# Side-chain changes in a minibinder against anaerobic ribonucleoside-triphosphate reductase-activating protein

The target was anaerobic ribonucleoside-triphosphate reductase-activating protein.

Target sequence: MKYNKIRKMDISDGPGVRVSIFMQGCAFNCKNCFNPETHDFNGGKEFTDDTIKRVMELCENENVEGLSILGGEPMHPKNIEGTTKLAKTFKEKFPNKNLWAWTGFQFDKDLKDKEVLKYIDVLVDGQYADELHNPTLSWRGSENQRVIDVQKSLKNGEVTVWEDAS

Starting binder: SYKARLLAEVASLVRQIIAYAKMIYDKNREKFKQNPKLYKRFRKLVNILIGLIPIIGQNLEDDSLEDDIETLKALLQKMKDFLANH

Predicted structure:
């Protein structure tokens, strides 16, 4: 498993100041993808336990609100084990910080039984669809994508849209 | 040097963000009293700046001062958009 980059301060991929990690590899061929450099599964850097340790060190900063996991496709079969380990480690160490993730898969069709969902607060799901692009949208690029409150959705047994209460 | 120019750009961006925040507040002083939701949106932008300052310039394998500059440019643009809309 590989990752493309880690950003120690990101204000564009979720609320507040965040640490973000861009996973490497994506099998979706979305037109005008925002991160085309993350598509090649052979690109990027090795994702190891040292990578997880560095992400945790960055997230210790009191000014960091949360962690964002995006990139290529964090939930791809080649990536999901590493993504799950990162997400679990993060929530165990920082139970009061939020975890956001982006995926081209669909929560209720593709991911509903995946362990990683236990650790995600907010999931942006759905493939980017360039024909439905809307630059006024928050946290998503196209109207078909959803911003999902994962823990409420799991509790209620149905998809619940995330509401920014802050 | 190249690093010195980047640090000067960081300082310039921070000053510009502060200047825009002051302009937004001065223009909207009365509107903020009557619209707490709008004031909360403005305070979120200010709190983002406050949170970024201690992080700027920390070197990591994957990050650089250029990435810090891009984040500050994004915040400056959010301030400009806020001022233009309010």
């Amino acid at each position: 498993m590989k990752y493309n980059k880690i950003r120690k301060m990101d204000i564009s991929d979720g609320p507040g100041v965040r640490v973000s990690i861009f996973m490497q590899g994506c099998a979706f061929n979305c037109k005008n993808c925002f991160n085309p450099e993350t598509h090649d599964f052979n690109g990027g850097k090795e994702f190891t336990d040292d990578t997880i340790k560095r992400v945790m060190e960055l997230c210790e900063n009191e000014n960091v609100e949360g962690l964002s996991i995006l990139g290529g496709e964090p939930m791809h079969p080649k990536n999901i084990e590493g993504t799950t380990k990162l997400a679990k480690t993060f929530k165990e160490k920082f139970p009061n910080k939020n975890l956001w993730a982006w995926t081209g898969f669909q929560f209720d069709k593709d991911l509903k039984d995946k362990e990683v969902l236990k650790y995600i607060d907010v999931l942006v799901d759905g493939q980017y669809a360039d024909e439905l692009h809307n630059p006024t949208l928050s946290w998503r690029g196209s109207e078909n994508q959803r911003v999902i409150d994962v823990q409420k959705s799991l509790k209620n047994g149905e998809v619940t849209v995330w509401e920014d209460a802050s | 040097s190249y690093k010195a120019r980047l640090l000067a750009e960081v300082a310039s961006l921070v000053r510009q963000i502060i200047a825009y925040a002051k302009m937004i507040y001065d223009k909207n002083r009365e509107k903020f009293k009557q619209n707490p939701k709008l004031y909360k949106r403005f305070r979120k932008l200010v709190n983002i700046l406050i949170g970024l300052i201690p992080i700027i310039g920390q070197n990591l394998e994957d990050d650089s001062l250029e990435d810090d500059i891009e984040t500050l440019k994004a915040l400056l643009q959010k301030m400009k958009d806020f001022l233009a809309n309010h």

All structures and binding outcomes described here were computed rather than measured.

## D to W at position 68, T to W at position 71, K to Y at position 78

In the starting binder, D68 formed a salt bridge with target K8, T71 hydrogen-bonded to target R7 and the M9 backbone, and K78 lay against target I11. Here the three changes together sharply lowered predicted binding.

The variant could not be placed reliably on the target. The bulky rings may have crowded helix 3, but no single change could be blamed. The start remained the incumbent.

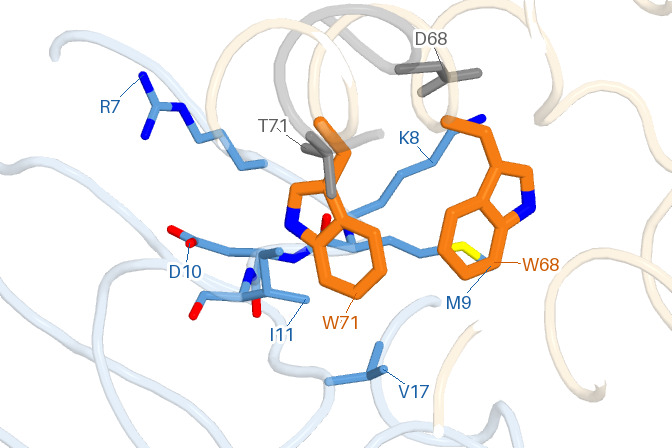
T to W at position 71 and D to W at position 68 near target R7, K8, M9 and I11, with old side chains gray, new ones orange and target residues blue. Only one of the repeated predictions is pictured each time, with dashes for its possible hydrogen bonds; the description keeps to bonds found in a majority of the models.

## I to W at position 56

Binder I56, on helix 2, rested against target M9. When tryptophan was introduced, modelled binding was greatly weakened.

W56 found no lasting partner, and binder K44 lost its salt bridge with target D164. The large ring probably fitted poorly and shifted the helix.

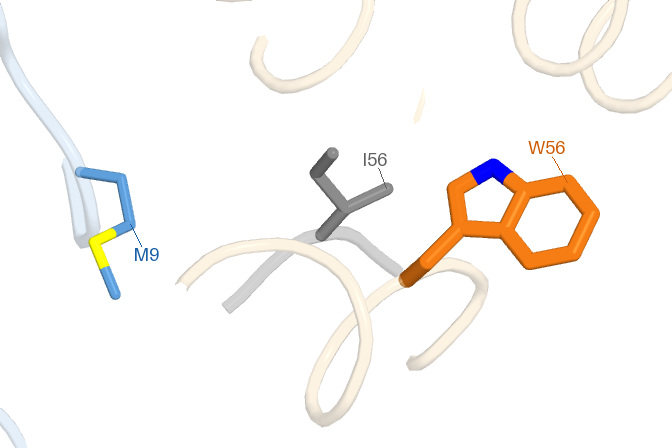
I to W at position 56, beside target M9.

## L to E at position 52

Binder L52, on helix 2, met the target's nonpolar M9, I11 and V17. Glutamate was a predicted regression from the incumbent.

E52 retained only target M9, and binder K44 lost its polar links to the target's tail. Placing a charge against this hydrophobic patch was probably costly.

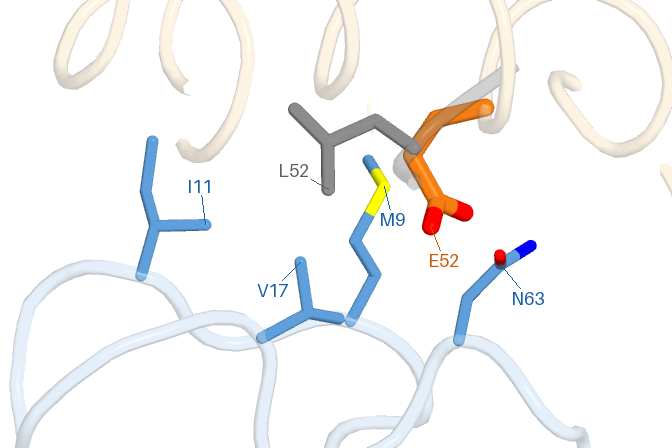
L to E at position 52, near target M9, I11 and V17.

## L to F at position 52, D to E at positions 63 and 67

Binder L52 covered the hydrophobic patch, while on helix 3, D63 had no regular partner and the D67 backbone hydrogen-bonded to target R7. Applied together, these changes were predicted to be highly detrimental.

F52 reached only target M9, E63 stayed unengaged, and E67 grazed target I6 and R7. A poorly fitting ring was plausible, though not tested alone.

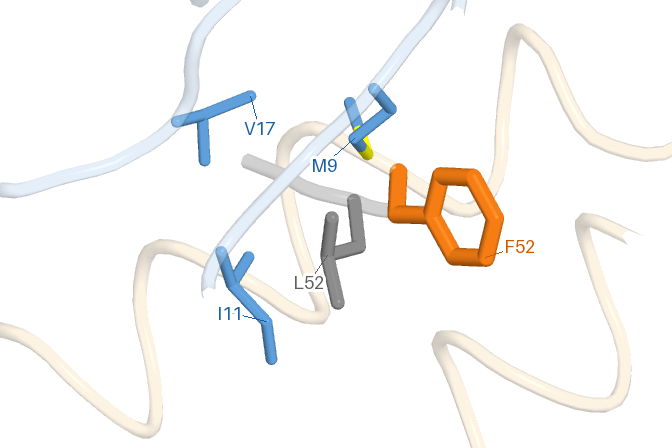
L to F at position 52, near target M9, I11 and V17.

## P to R at position 54

Binder P54, on helix 2, scarcely reached target N63. With arginine introduced, predicted affinity rose greatly, and this variant became the incumbent.

R54 settled against target N63 and binder I48 gained target V17, although hydrogen bonds to target R7 disappeared. Proline lacks the amide hydrogen that a helix needs, so its removal probably steadied helix 2.

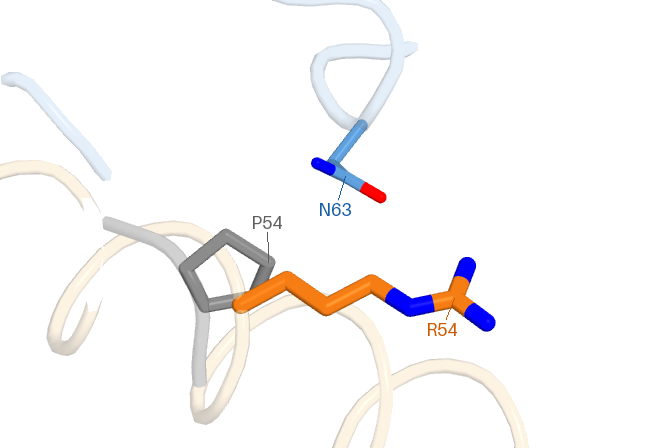
P to R at position 54, beside target N63.

## G to A at position 51, D to E at position 67, A to I at position 74

Binder G51 brushed target N63, D67 now lacked a stable contact, and A74 touched target I11. Here the combined changes raised predicted binding, and all were carried forward.

A51 met target V17, I74 kept target I11, and E67 lay along target R7 and K8, hydrogen-bonding to the latter's backbone. Greater helix stability, longer reach and added nonpolar surface could each have contributed.

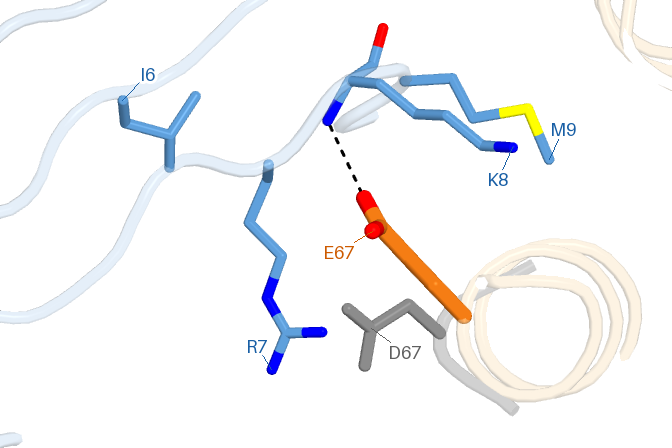
D to E at position 67, near target I6, R7, K8 and M9.

## K to I at position 40

Binder K40, on helix 2, touched the target's terminal S166 and hydrogen-bonded to its backbone. When isoleucine was introduced, predicted binding was essentially unchanged, and lysine stayed.

I40 lost the bond and most of the contact, suggesting that this attachment contributed little.

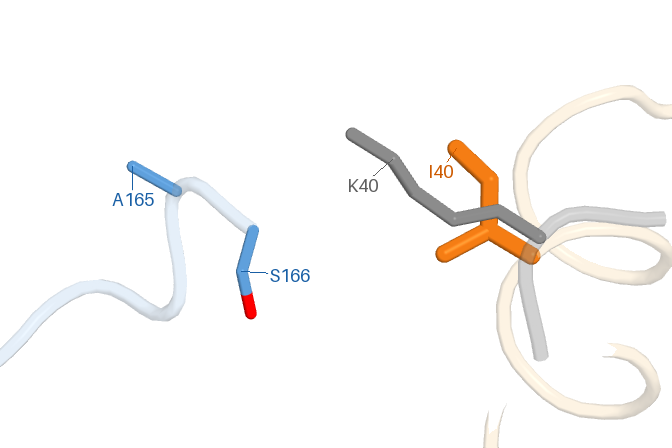
K to I at position 40, near target A165 and S166.

## K to Y at position 78

Binder K78 leaned on target I11. Tyrosine alone brought no predicted difference from the incumbent and was not kept.

Y78 preserved that contact and hydrogen-bonded to target S12, while binder E70 lost its salt bridge with target R7. This tolerance pointed to the tryptophans as the first variant's problem, although the background had since changed.

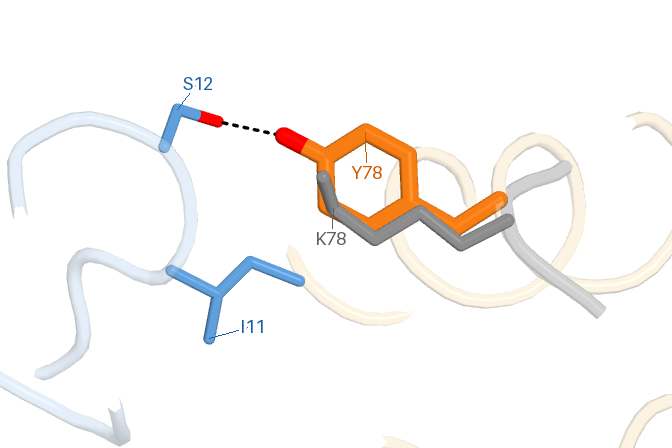
K to Y at position 78, near target I11 and S12.

## I to M at position 55

Binder I55, on helix 2, contacted target M9 and N63. Applied to the incumbent, methionine was predicted to be neutral, so isoleucine remained.

M55 additionally reached target V17 and N61, but binder A51 and I56 lost their contacts. The flexible chain apparently redistributed the packing without improving it.

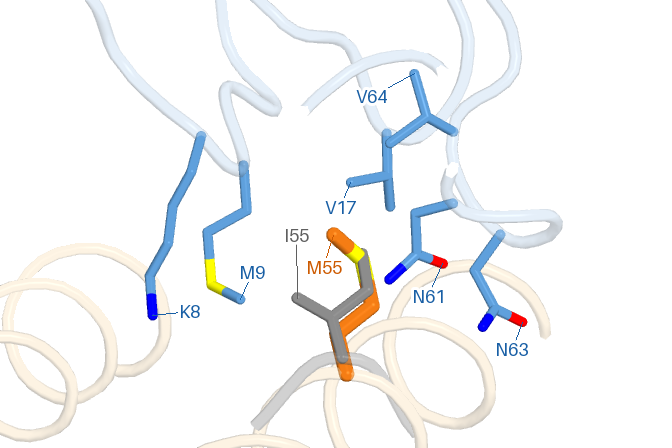
I to M at position 55, near target M9, V17, N61 and N63.

## E to M at position 67

Binder E67 ran alongside target R7 and K8 and hydrogen-bonded to the K8 backbone. With methionine introduced, predicted affinity fell.

M67 only skimmed target I6. Methionine has similar length but accepts hydrogen bonds poorly, so the carboxylate probably mattered beside this basic stretch.

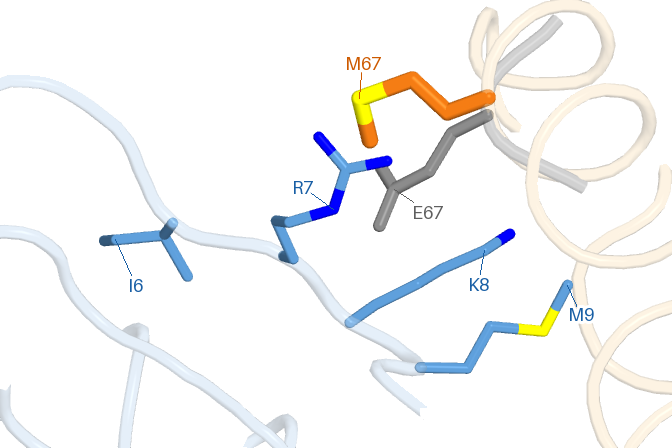
E to M at position 67, near target I6, R7, K8 and M9.

## E to L at position 70

Binder E70, on helix 3, formed a salt bridge with target R7. Here leucine kept predicted binding steady, and the incumbent stood.

L70 had no persistent partner, and binder E67 also slipped from target R7. The bridge seemed dispensable, perhaps because water competed for its charges.

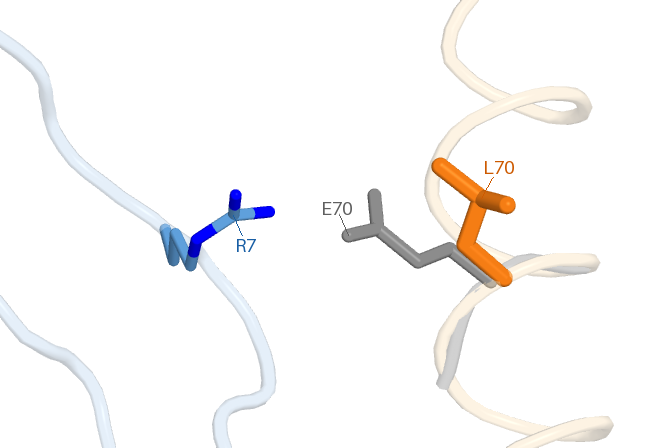
E to L at position 70, beside target R7.

## D to G at position 68

Binder D68 formed a salt bridge with target K8 and touched target M9. When glycine was introduced, predicted binding improved, giving a new incumbent.

G68 made only marginal contact with target M9, but binder E67 now reached that residue, and binder I55 gained target V17. Removing the side chain probably allowed a closer fit that outweighed the lost bridge.

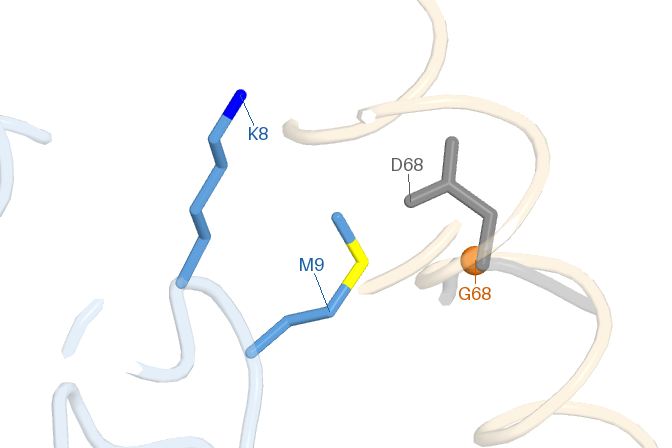
D to G at position 68, near target K8 and M9.

## A to Y at position 51

Binder A51, on helix 2, sat against target V17. Tyrosine was level with the incumbent in predicted binding and was not adopted.

Y51 touched both target V17 and N63, and binder R54 and S64 gained hydrogen bonds. The contacts did not explain why no benefit followed.

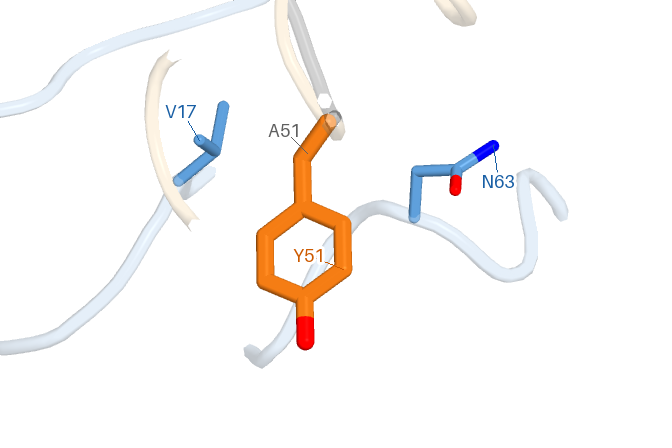
A to Y at position 51, near target V17 and N63.

## L to M at position 75

Binder L75, on helix 3, made glancing contact with target I11. Applied here, methionine was predicted to be neutral, and leucine stayed.

M75 engaged target I11 more fully. That residue was already covered by neighbouring binder side chains, which may have left little to gain.

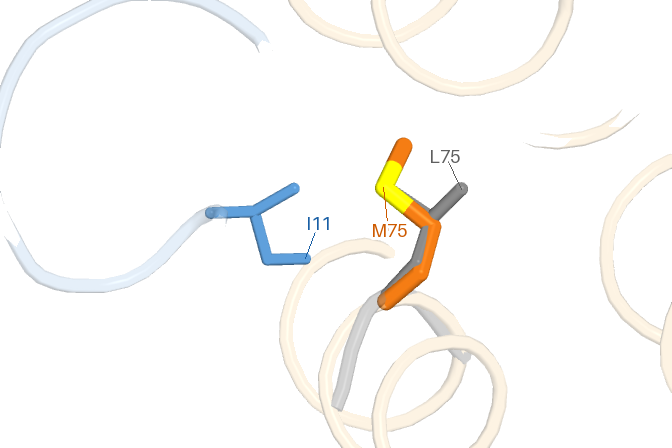
L to M at position 75, beside target I11.

## R to L at position 54

Binder R54 rested on target N63. With leucine introduced, predicted affinity held steady, and arginine was retained.

L54 made the same contact without a charge. This supported the inference that the earlier gain came from replacing proline with a helix-favoring residue.

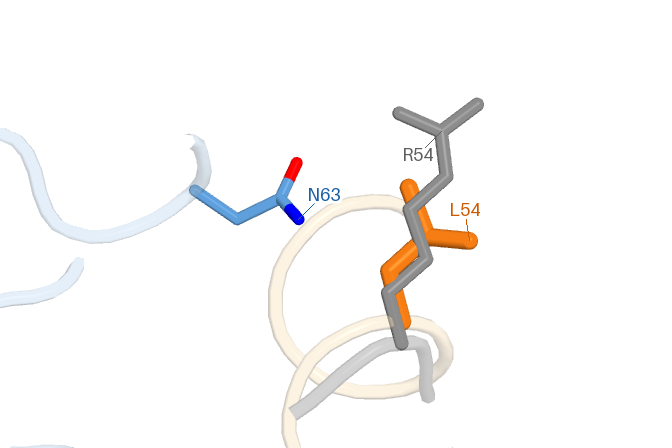
R to L at position 54, beside target N63.

## K to S at position 40

Binder K40 held target S166 through packing and a hydrogen bond to its backbone. Here serine left modelled binding steady, and the incumbent remained.

S40 kept only the hydrogen bond. Since isoleucine had done equally well without it, this position seemed permissive.

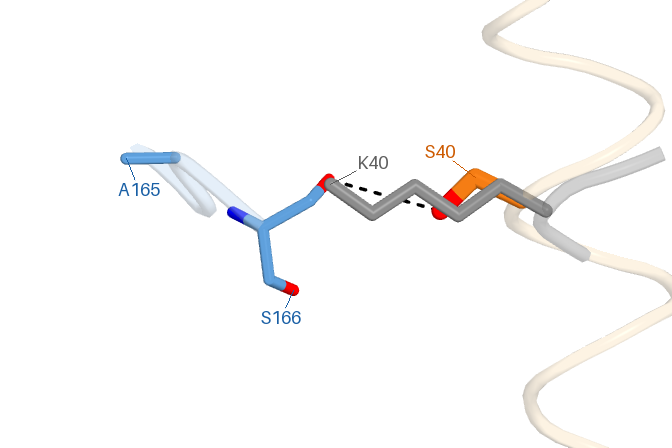
K to S at position 40, near target A165 and S166.

## L to V at position 75

Binder L75 lay at the fringe of target I11. When valine was introduced, predicted binding was essentially unchanged, and the change was not kept.

V75 remained peripheral. Elsewhere, polar contacts appeared while binder T71 and K78 lost some packing, possibly an even trade.

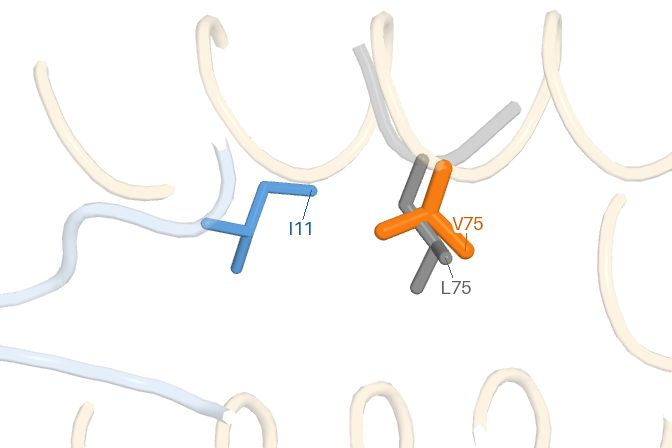
L to V at position 75, beside target I11.

## The best design and what the target favored

The best design was the incumbent established by D to G at position 68. It also carried G to A at position 51, P to R at position 54, D to E at position 67 and A to I at position 74. Its interface was confidently modelled, and its predicted binding was far better than that of the start.

Final binder: SYKARLLAEVASLVRQIIAYAKMIYDKNREKFKQNPKLYKRFRKLVNILIALIRIIGQNLEDDSLEEGIETLKILLQKMKDFLANH

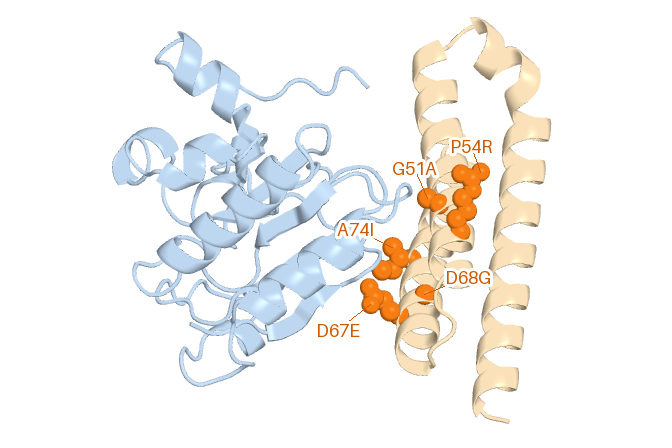
The final complex, with the target pale blue, the binder pale orange and side chains differing from the start as orange spheres.

The predictions favored aliphatic side chains over the target's M9, I11 and V17, supplied by binder I48, A51, L52, I55, I56 and I74. Beside this patch, they favored glutamate at binder position 67, which in the final model paired with target R7 and hydrogen-bonded to the backbone of target K8 and M9. Binder T71 also bonded to that backbone. Position 68 did best with glycine, and position 54 with a helix former such as arginine or leucine.

Binder positions 40, 51, 55, 70, 75 and 78 tolerated the single changes tried, and extra contacts there brought no predicted gain. The predictions argued against proline at position 54, a negative charge at 52, tryptophan at 56 and loss of the carboxylate at 67. Aromatic bulk at 52, 68 and 71 also appeared unfavorable, though that evidence came only from combined changes.